The target is a bacterial glycosyltransferase family 9 protein.

Target sequence: MPSWNSARKLLCIRLDTTGDVVMTTPAIRALKTSYPDRQISLMTSTARAVIAPLIAEVDDLMIYDAPWLKATALRTSSAPDLVMIERLRQAEFDAAVIFTVYSQNPLPAALCCYLAEIPLRLAHT

Starting binder sequence: SSVDIVDKVLELLIELAEGKDDPEEFVKRVKEVLEELRKRDGNLDLTESDLFFVYRIYKKFKKKR

This is the structural model for those sequences.
């Protein structure tokens, strides 16, 4: 049974464009401090990706513009979503933390994590 | 935000998506069930956009596999 204490390769998801992704830094820092060898990937929107390098605790950056979010440009194909899910499967993450703002829910992202075979999922608001 | 409630609701959404061939019936049924869970265990407000994404991606992912 997988455990949060032993999760080494961790995906942090912050996809909304209404909040400042830098506000996720205290939580990411805590995750890195609790297990310093932890590899933390941040998945965030194109709009927020330019400031993600300012978060020293993030080891890898993945860009995804989620179609369920209001600010994302409309698209008619699921291919980008399926490609993203396959990238997550190939990465073999141990766990995912889904950061949402107050008016949104984590279930679309949680489905993507489930399909990517990430065994532990936590929603953080 | 409990890990248990998110996983429980996710399993339910998958089950309902498998059982419905019509995305509008999926959305209607999910809204009915989530009202009951919200009264008992928490507040997971899903928009129709969220639900259409869940249905579409699950069905397409299952088809490819």
């Amino acid at each position: 049974m997988p455990s949060w204490n032993s999760a080494r390769k961790l995906l942090c998801i912050r996809l909304d464009t209404t909040g400042d992704v830098v506000m996720t830094t205290p939580a990411i820092r805590a995750l890195k401090t609790s297990y310093p060898d932890r590899q933390i990937s941040l998945m965030t929107s194109t709009a927020r990706a330019v400031i993600a390098p300012l978060i020293a605790e993030v080891d890898d950056l993945m860009i995804y513009d989620a179609p369920w979010l209001k600010a994302t440009a409309l698209r008619t194909s699921s291919a980008p979503d399926l490609v993203m899910i396959e990238r997550l499967r190939q990465a073999e993450f141990d766990a995912a933390v889904i950061f949402t703002v107050y008016s949104q829910n984590p279930l679309p992202a949680a489905l993507c994590c489930y399909l990517a075979e990430i065994p532990l999922r936590l929603a953080h608001t | 935000s409990s890990v248990d409630i998110v996983d429980k609701v996710l399993e339910l959404l998958i089950e309902l998506a498998e059982g419905k061939d019509d995305p509008e019936e999926f959305v209607k049924r999910v809204k009915e069930v989530l009202e009951e869970l919200r009264k008992r265990d928490g507040n997971l407000d899903l928009t129709e956009s969220d639900l259409f994404f869940v249905y579409r991606i699950y069905k397409k992912f299952k088809k490819k596999r």

All structures and outcomes here are computed predictions, untested by experiment.

## Trial 1

Problem: In binder helix 3, D50 hydrogen-bonds to target N105 and touches P108, R56 hydrogen-bonds to S78, K60 grazes S78 and L82, and F61 packs against L82, I85, R89 and L115. Do D50E, R56Q, K60H and F61L favour binding?

Solution: They are predicted to disfavour it strongly. No reliable pose emerges, so the cause cannot be traced. The starting design remains the current lead.

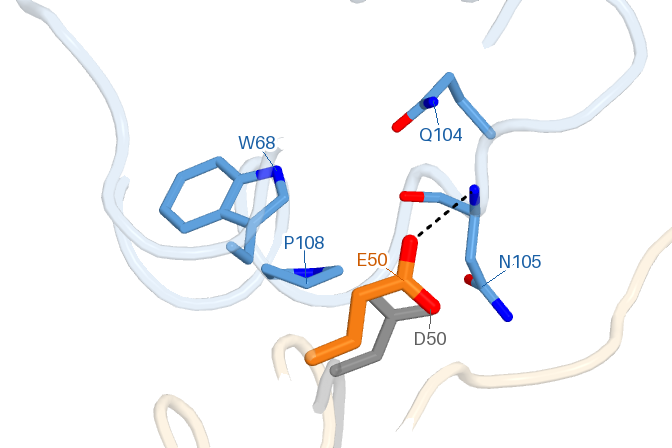
D50E near target W68, N105 and P108, with the old side chain gray, the new one orange and target residues blue. Dashes in these pictures mark polar contacts in a single prediction; the text goes by what most predictions agree on, which may be fewer bonds.

## Trial 2

Problem: Besides R56 and F61, the binder has K64 against target L82 and R65 near the like-charged R89. Are R56Y, F61Y, K64M and R65Y expected to increase affinity?

Solution: No; little change is expected, and the current lead stays. Y61 hydrogen-bonds to the target's L115 backbone and Y65 to E86, while binder K60 takes over the bond to S78. Y56 loses steady contact and M64 only brushes L82, perhaps offsetting the gains.

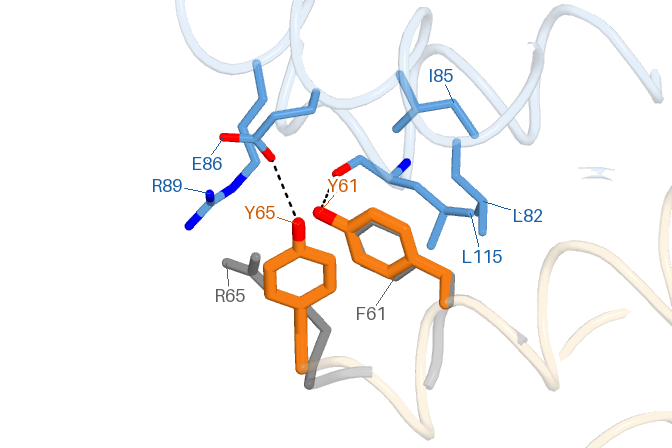
F61Y and R65Y near target L82, E86, R89 and L115.

## Trial 3

Problem: Binder S1 grazes target L122 and A123, L46 rests on N105 and L107, D50 meets N105 and P108, and I57 touches D81 and L111. What would you expect from S1Y, L46Y, D50W and I57L?

Solution: Expect much weaker binding, with no dependable pose. Large rings at 46 and 50 may crowd the target near N105, though neither is tested alone.

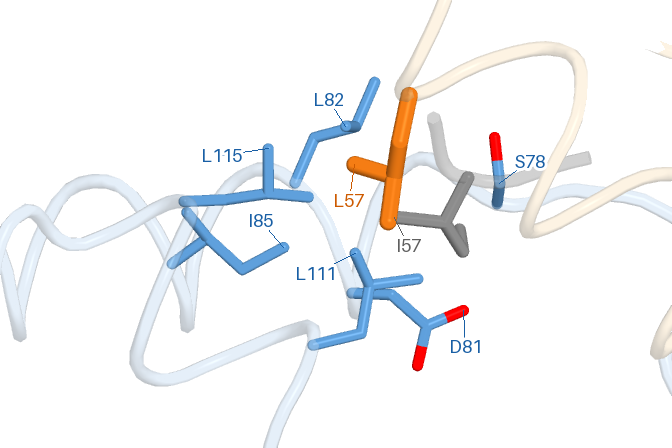
I57L near target D81, I85 and L111.

## Trial 4

Problem: In binder helix 3, S49 skims target P67 and W68, V54 touches L111, K60 grazes S78 and L82, and F61 covers L82, I85, R89 and L115. Do S49Q, V54M, K60A and F61H favour binding?

Solution: They are predicted to favour it, and this becomes the current lead. Q49 hydrogen-bonds to the target's P67 backbone and lies against W68, while M54 spans L107, P108 and L111. A60 and H61 touch L82, H61 keeps L115, and binder I57 gains L82, I85 and L115. The longer side chains at 49 and 54 plausibly fill unused space.

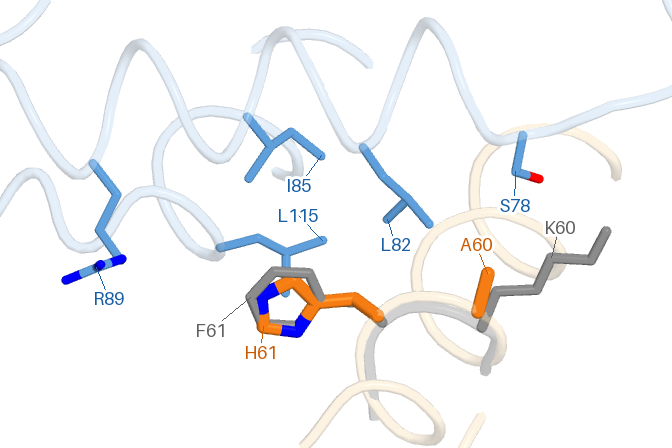
F61H and K60A near target L82, I85 and L115.

## Trial 5

Problem: Binder D7, in helix 1, forms a salt bridge with target R121, and loop residue L44 brushes N105. L16 and R40 make no lasting contact. Should D7E, L16T, R40E and L44F raise affinity?

Solution: Yes, an increase is expected, and all four join the current lead. E7 keeps the salt bridge, while T16 and E40 stay off the target. F44 and binder L13 now pack on target L107, so better burial of that greasy side chain may explain the gain.

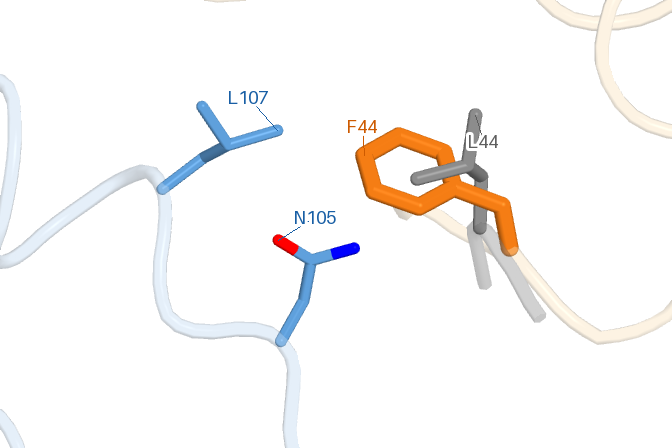
L44F near target N105 and L107.

## Trial 6

Problem: In the current lead, D45 hydrogen-bonds through its backbone to target N105, D50 touches P108, R56 skims S78, and H61 packs on L115 and bonds to its backbone. What would you expect from D45Y, D50R, R56F and H61Y?

Solution: Expect roughly unchanged binding; none is kept. R50 hydrogen-bonds to the target's W68 backbone and Y61 to E86. However, Y45 loses the N105 bond, F56 has no steady partner, and binder F53 leaves P108 and C112. Gains and losses seem to cancel.

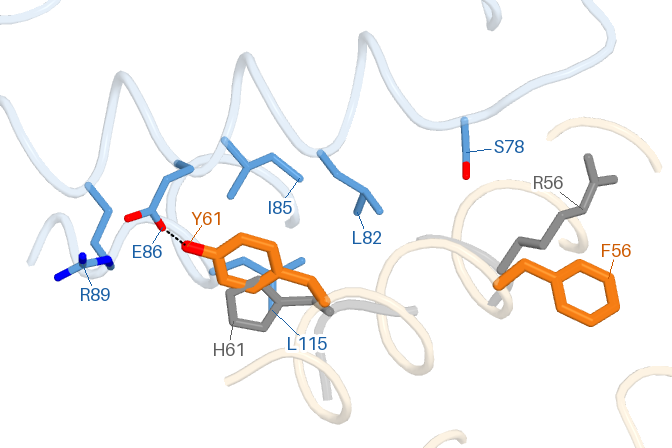
H61Y and R56F near target S78, E86 and L115.

## Trial 7

Problem: Binder L13, L46 and M54 all meet target L107. L46 also touches N105, M54 touches P108 and L111, and A60 rests on L82. Do L13V, L46I, M54F and A60D favour binding?

Solution: They are predicted to disfavour it. I46 keeps its partners, but the shorter V13 hardly reaches L107 and F54 loses P108. D60 hydrogen-bonds to S78, while binder I57 slips off L82 and I85. One polar bond probably cannot repay the looser hydrophobic packing.

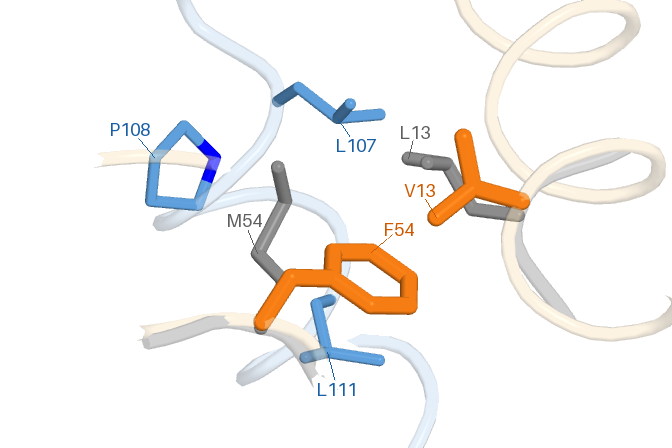
M54F and L13V near target L107, P108 and L111.

## Trial 8

Problem: Binder E7 pairs with target R121, I14 packs on L111 and Y114, D45 bonds to N105, and N43 has no steady partner. Are E7D, I14P, N43Q and D45Q expected to increase affinity?

Solution: No; a decrease is expected. D7 keeps the salt bridge and Q43 stays free, but Q45 loses its hydrogen bond and P14 loses both contacts. Proline lacks a backbone NH, so it may also distort helix 1.

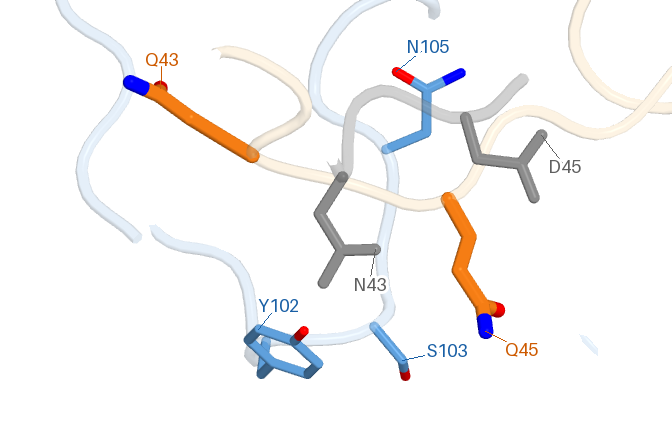
D45Q and N43Q near target S103 and N105.

## Trial 9

Problem: Binder F44 lies against target L107, and D50 against P108. What would you expect from F44Y and D50F?

Solution: Expect far weaker binding, as no convincing pose is found. This echoes the trial containing D50W and suggests a rigid ring fits poorly at 50, although the added hydroxyl at 44 could contribute.

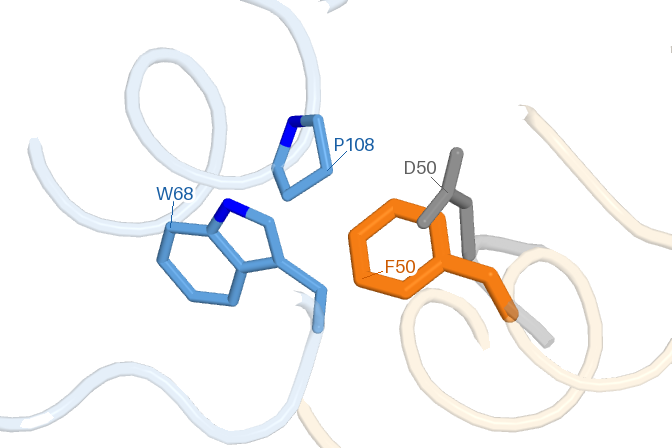
D50F near target W68 and P108, with the variant laid onto the earlier design's pose.

## Trial 10

Problem: Binder I14 touches target L111 and Y114, and F53 nestles among P67, W68, D81, P108 and C112. A60 meets L82, and R65 now forms a salt bridge with E117. Do I14Y, F53L, A60G and R65K favour binding?

Solution: They are predicted to disfavour it. L53 retains only P67 and W68, G60 scarcely reaches L82, and Y14 and K65 lose steady contact. Leucine probably underfills the space that phenylalanine occupies, though the other losses may matter too.

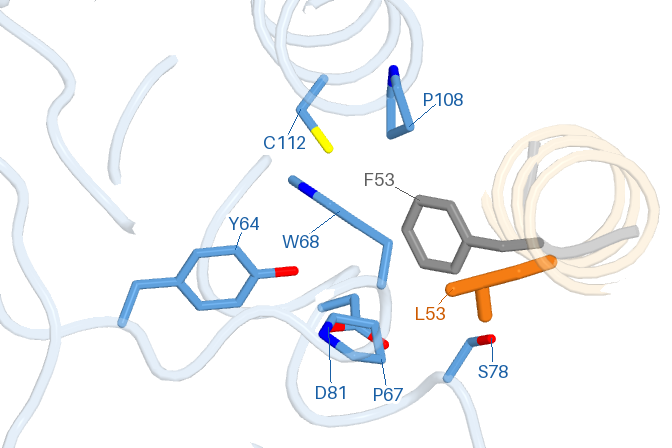
F53L near target P67, W68, D81, P108 and C112.

## Trial 11

Problem: Binder L10 packs against target A110, L111 and R121, and L13 against L107. D45 bonds to N105, and R56 grazes S78. Should L10M, L13E, D45E and R56V raise affinity?

Solution: No; a large decrease is expected, and no pose is trustworthy. L13E is a plausible cause, since it would put a charge against the target's hydrophobic L107.

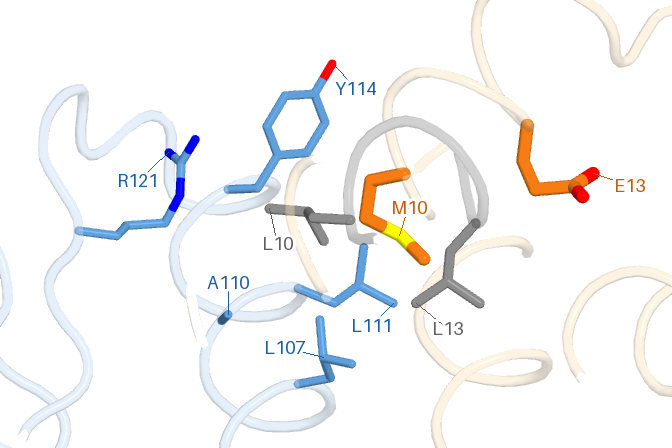
L10M and L13E near target L107, A110 and L111, with the variant overlaid on the earlier design's pose.

## Trial 12

Problem: Binder V6, in helix 1, only skims target P106, L107, A110 and A123, while D50 touches P108. What would you expect from V6F and D50E?

Solution: Expect stronger binding, probably; this becomes the current lead. F6 packs against all the residues valine skimmed, apparently filling a hydrophobic hollow, and E50 reaches W68 as well as P108. D50E also appears in trial 1, so that poor result likely reflects its companion changes or the earlier sequence.

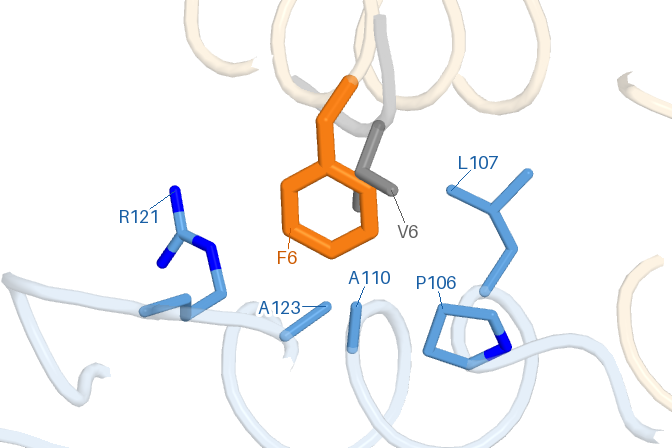
V6F near target P106, L107, A110 and A123.

## Trial 13

Problem: Binder F6 sits on target P106, L107, A110 and A123, and K64 on L82. Do F6Y and K64F favour or disfavour binding?

Solution: They are predicted to do neither, and the current lead stays. Y6 keeps its partners except A110, F64 still touches L82, and binder L10 loses A110 and R121. Either ring appears to suit position 6.

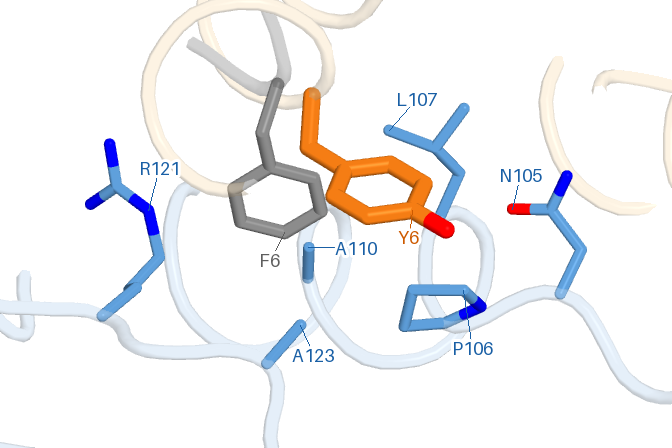
F6Y near target P106, L107, A110 and A123.

## Trial 14

Problem: Binder Q49 hydrogen-bonds to the target's P67 backbone and touches W68, while E50 lies against W68 and P108. Are Q49W and E50V expected to increase affinity?

Solution: No; a large decrease is expected. The pose shifts, neither new residue holds a contact, and binder F6 leaves P106 and A123. This edge of the site seems to prefer flexible polar side chains.

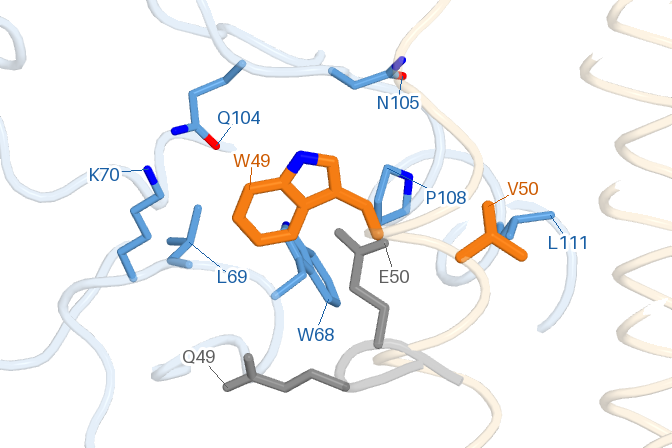
Q49W and E50V near target W68 and P108, with the old binder laid onto the new pose.

## Trial 15

Problem: Binder I14 packs on target L111 and Y114, and the D45 backbone bonds to N105. What would you expect from I14V and D45Y?

Solution: Expect about the same binding; neither is kept. V14 loses L111 but holds Y114. Y45 preserves the hydrogen bond, unlike in trial 6, so that bond presumably depends on more than the side chain at 45.

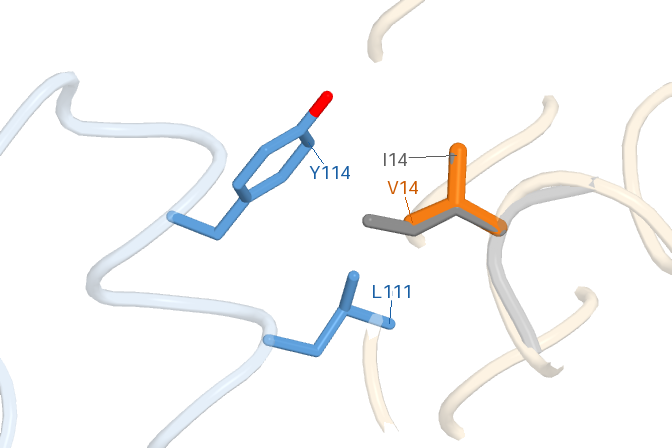
I14V near target L111 and Y114.

## Trial 16

Problem: Binder E7 pairs with target R121, F53 sits between W68, P108 and their neighbours, R56 skims S78, and I57 contacts D81, L82, I85, L111 and L115. Do E7A, F53I, R56Y and I57K favour binding?

Solution: They are predicted to disfavour it strongly, leaving no credible pose. Removing a salt bridge, shrinking F53 and placing a charge among the target's leucines could each contribute.

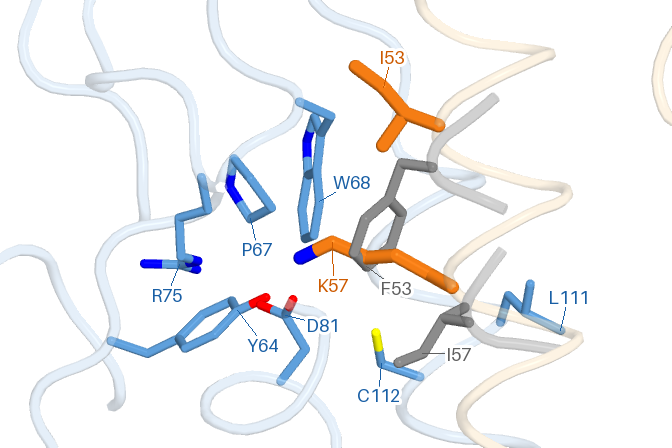
I57K and F53I near target W68, D81 and L111, with the variant placed on the earlier design's pose.

## What this target wants

The best design comes from trial 12 and combines the changes of trials 4, 5 and 12. It is predicted to bind far better than the start.

Final binder sequence: SSVDIFEKVLELLIETAEGKDDPEEFVKRVKEVLEELRKEDGNFDLTEQELFFMYRIYKAHKKKR

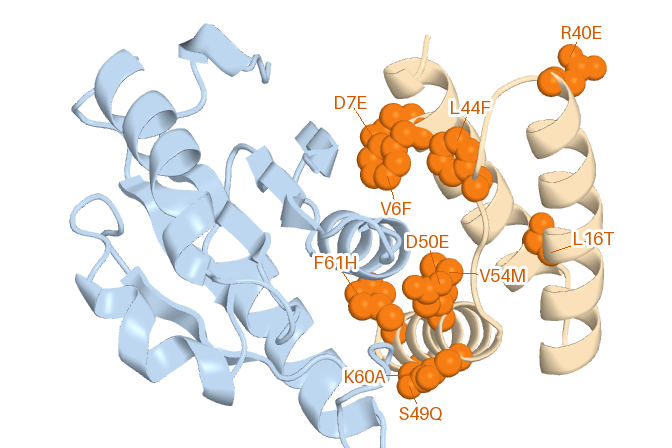
The final complex, with the target pale blue, the binder pale orange and side chains that differ from the start as orange spheres.

The predictions favour broad hydrophobic cover of target L107, L111 and L115. Binder helix 1 supplies an aromatic ring at 6 and aliphatic side chains at 9, 10, 13 and 14, while loop residues F44 and L46 help enclose L107. In helix 3, the favoured set is phenylalanine at 53 beside target W68 and P108, flexible methionine at 54 and isoleucine at 57, with Y58 and H61 against L115.

Around this core, the predictions favour an acid at binder position 7 for target R121, a backbone bond from 45 to N105, and flexible polar residues at 49 and 50 beside W68. Positions 56, 61 and 64 appear more tolerant.

They argue against aromatic rings or valine at 50, a smaller residue at 53, charges at 13 or 57, and proline or tyrosine at 14. Every trial combines several changes, so these preferences remain inferences.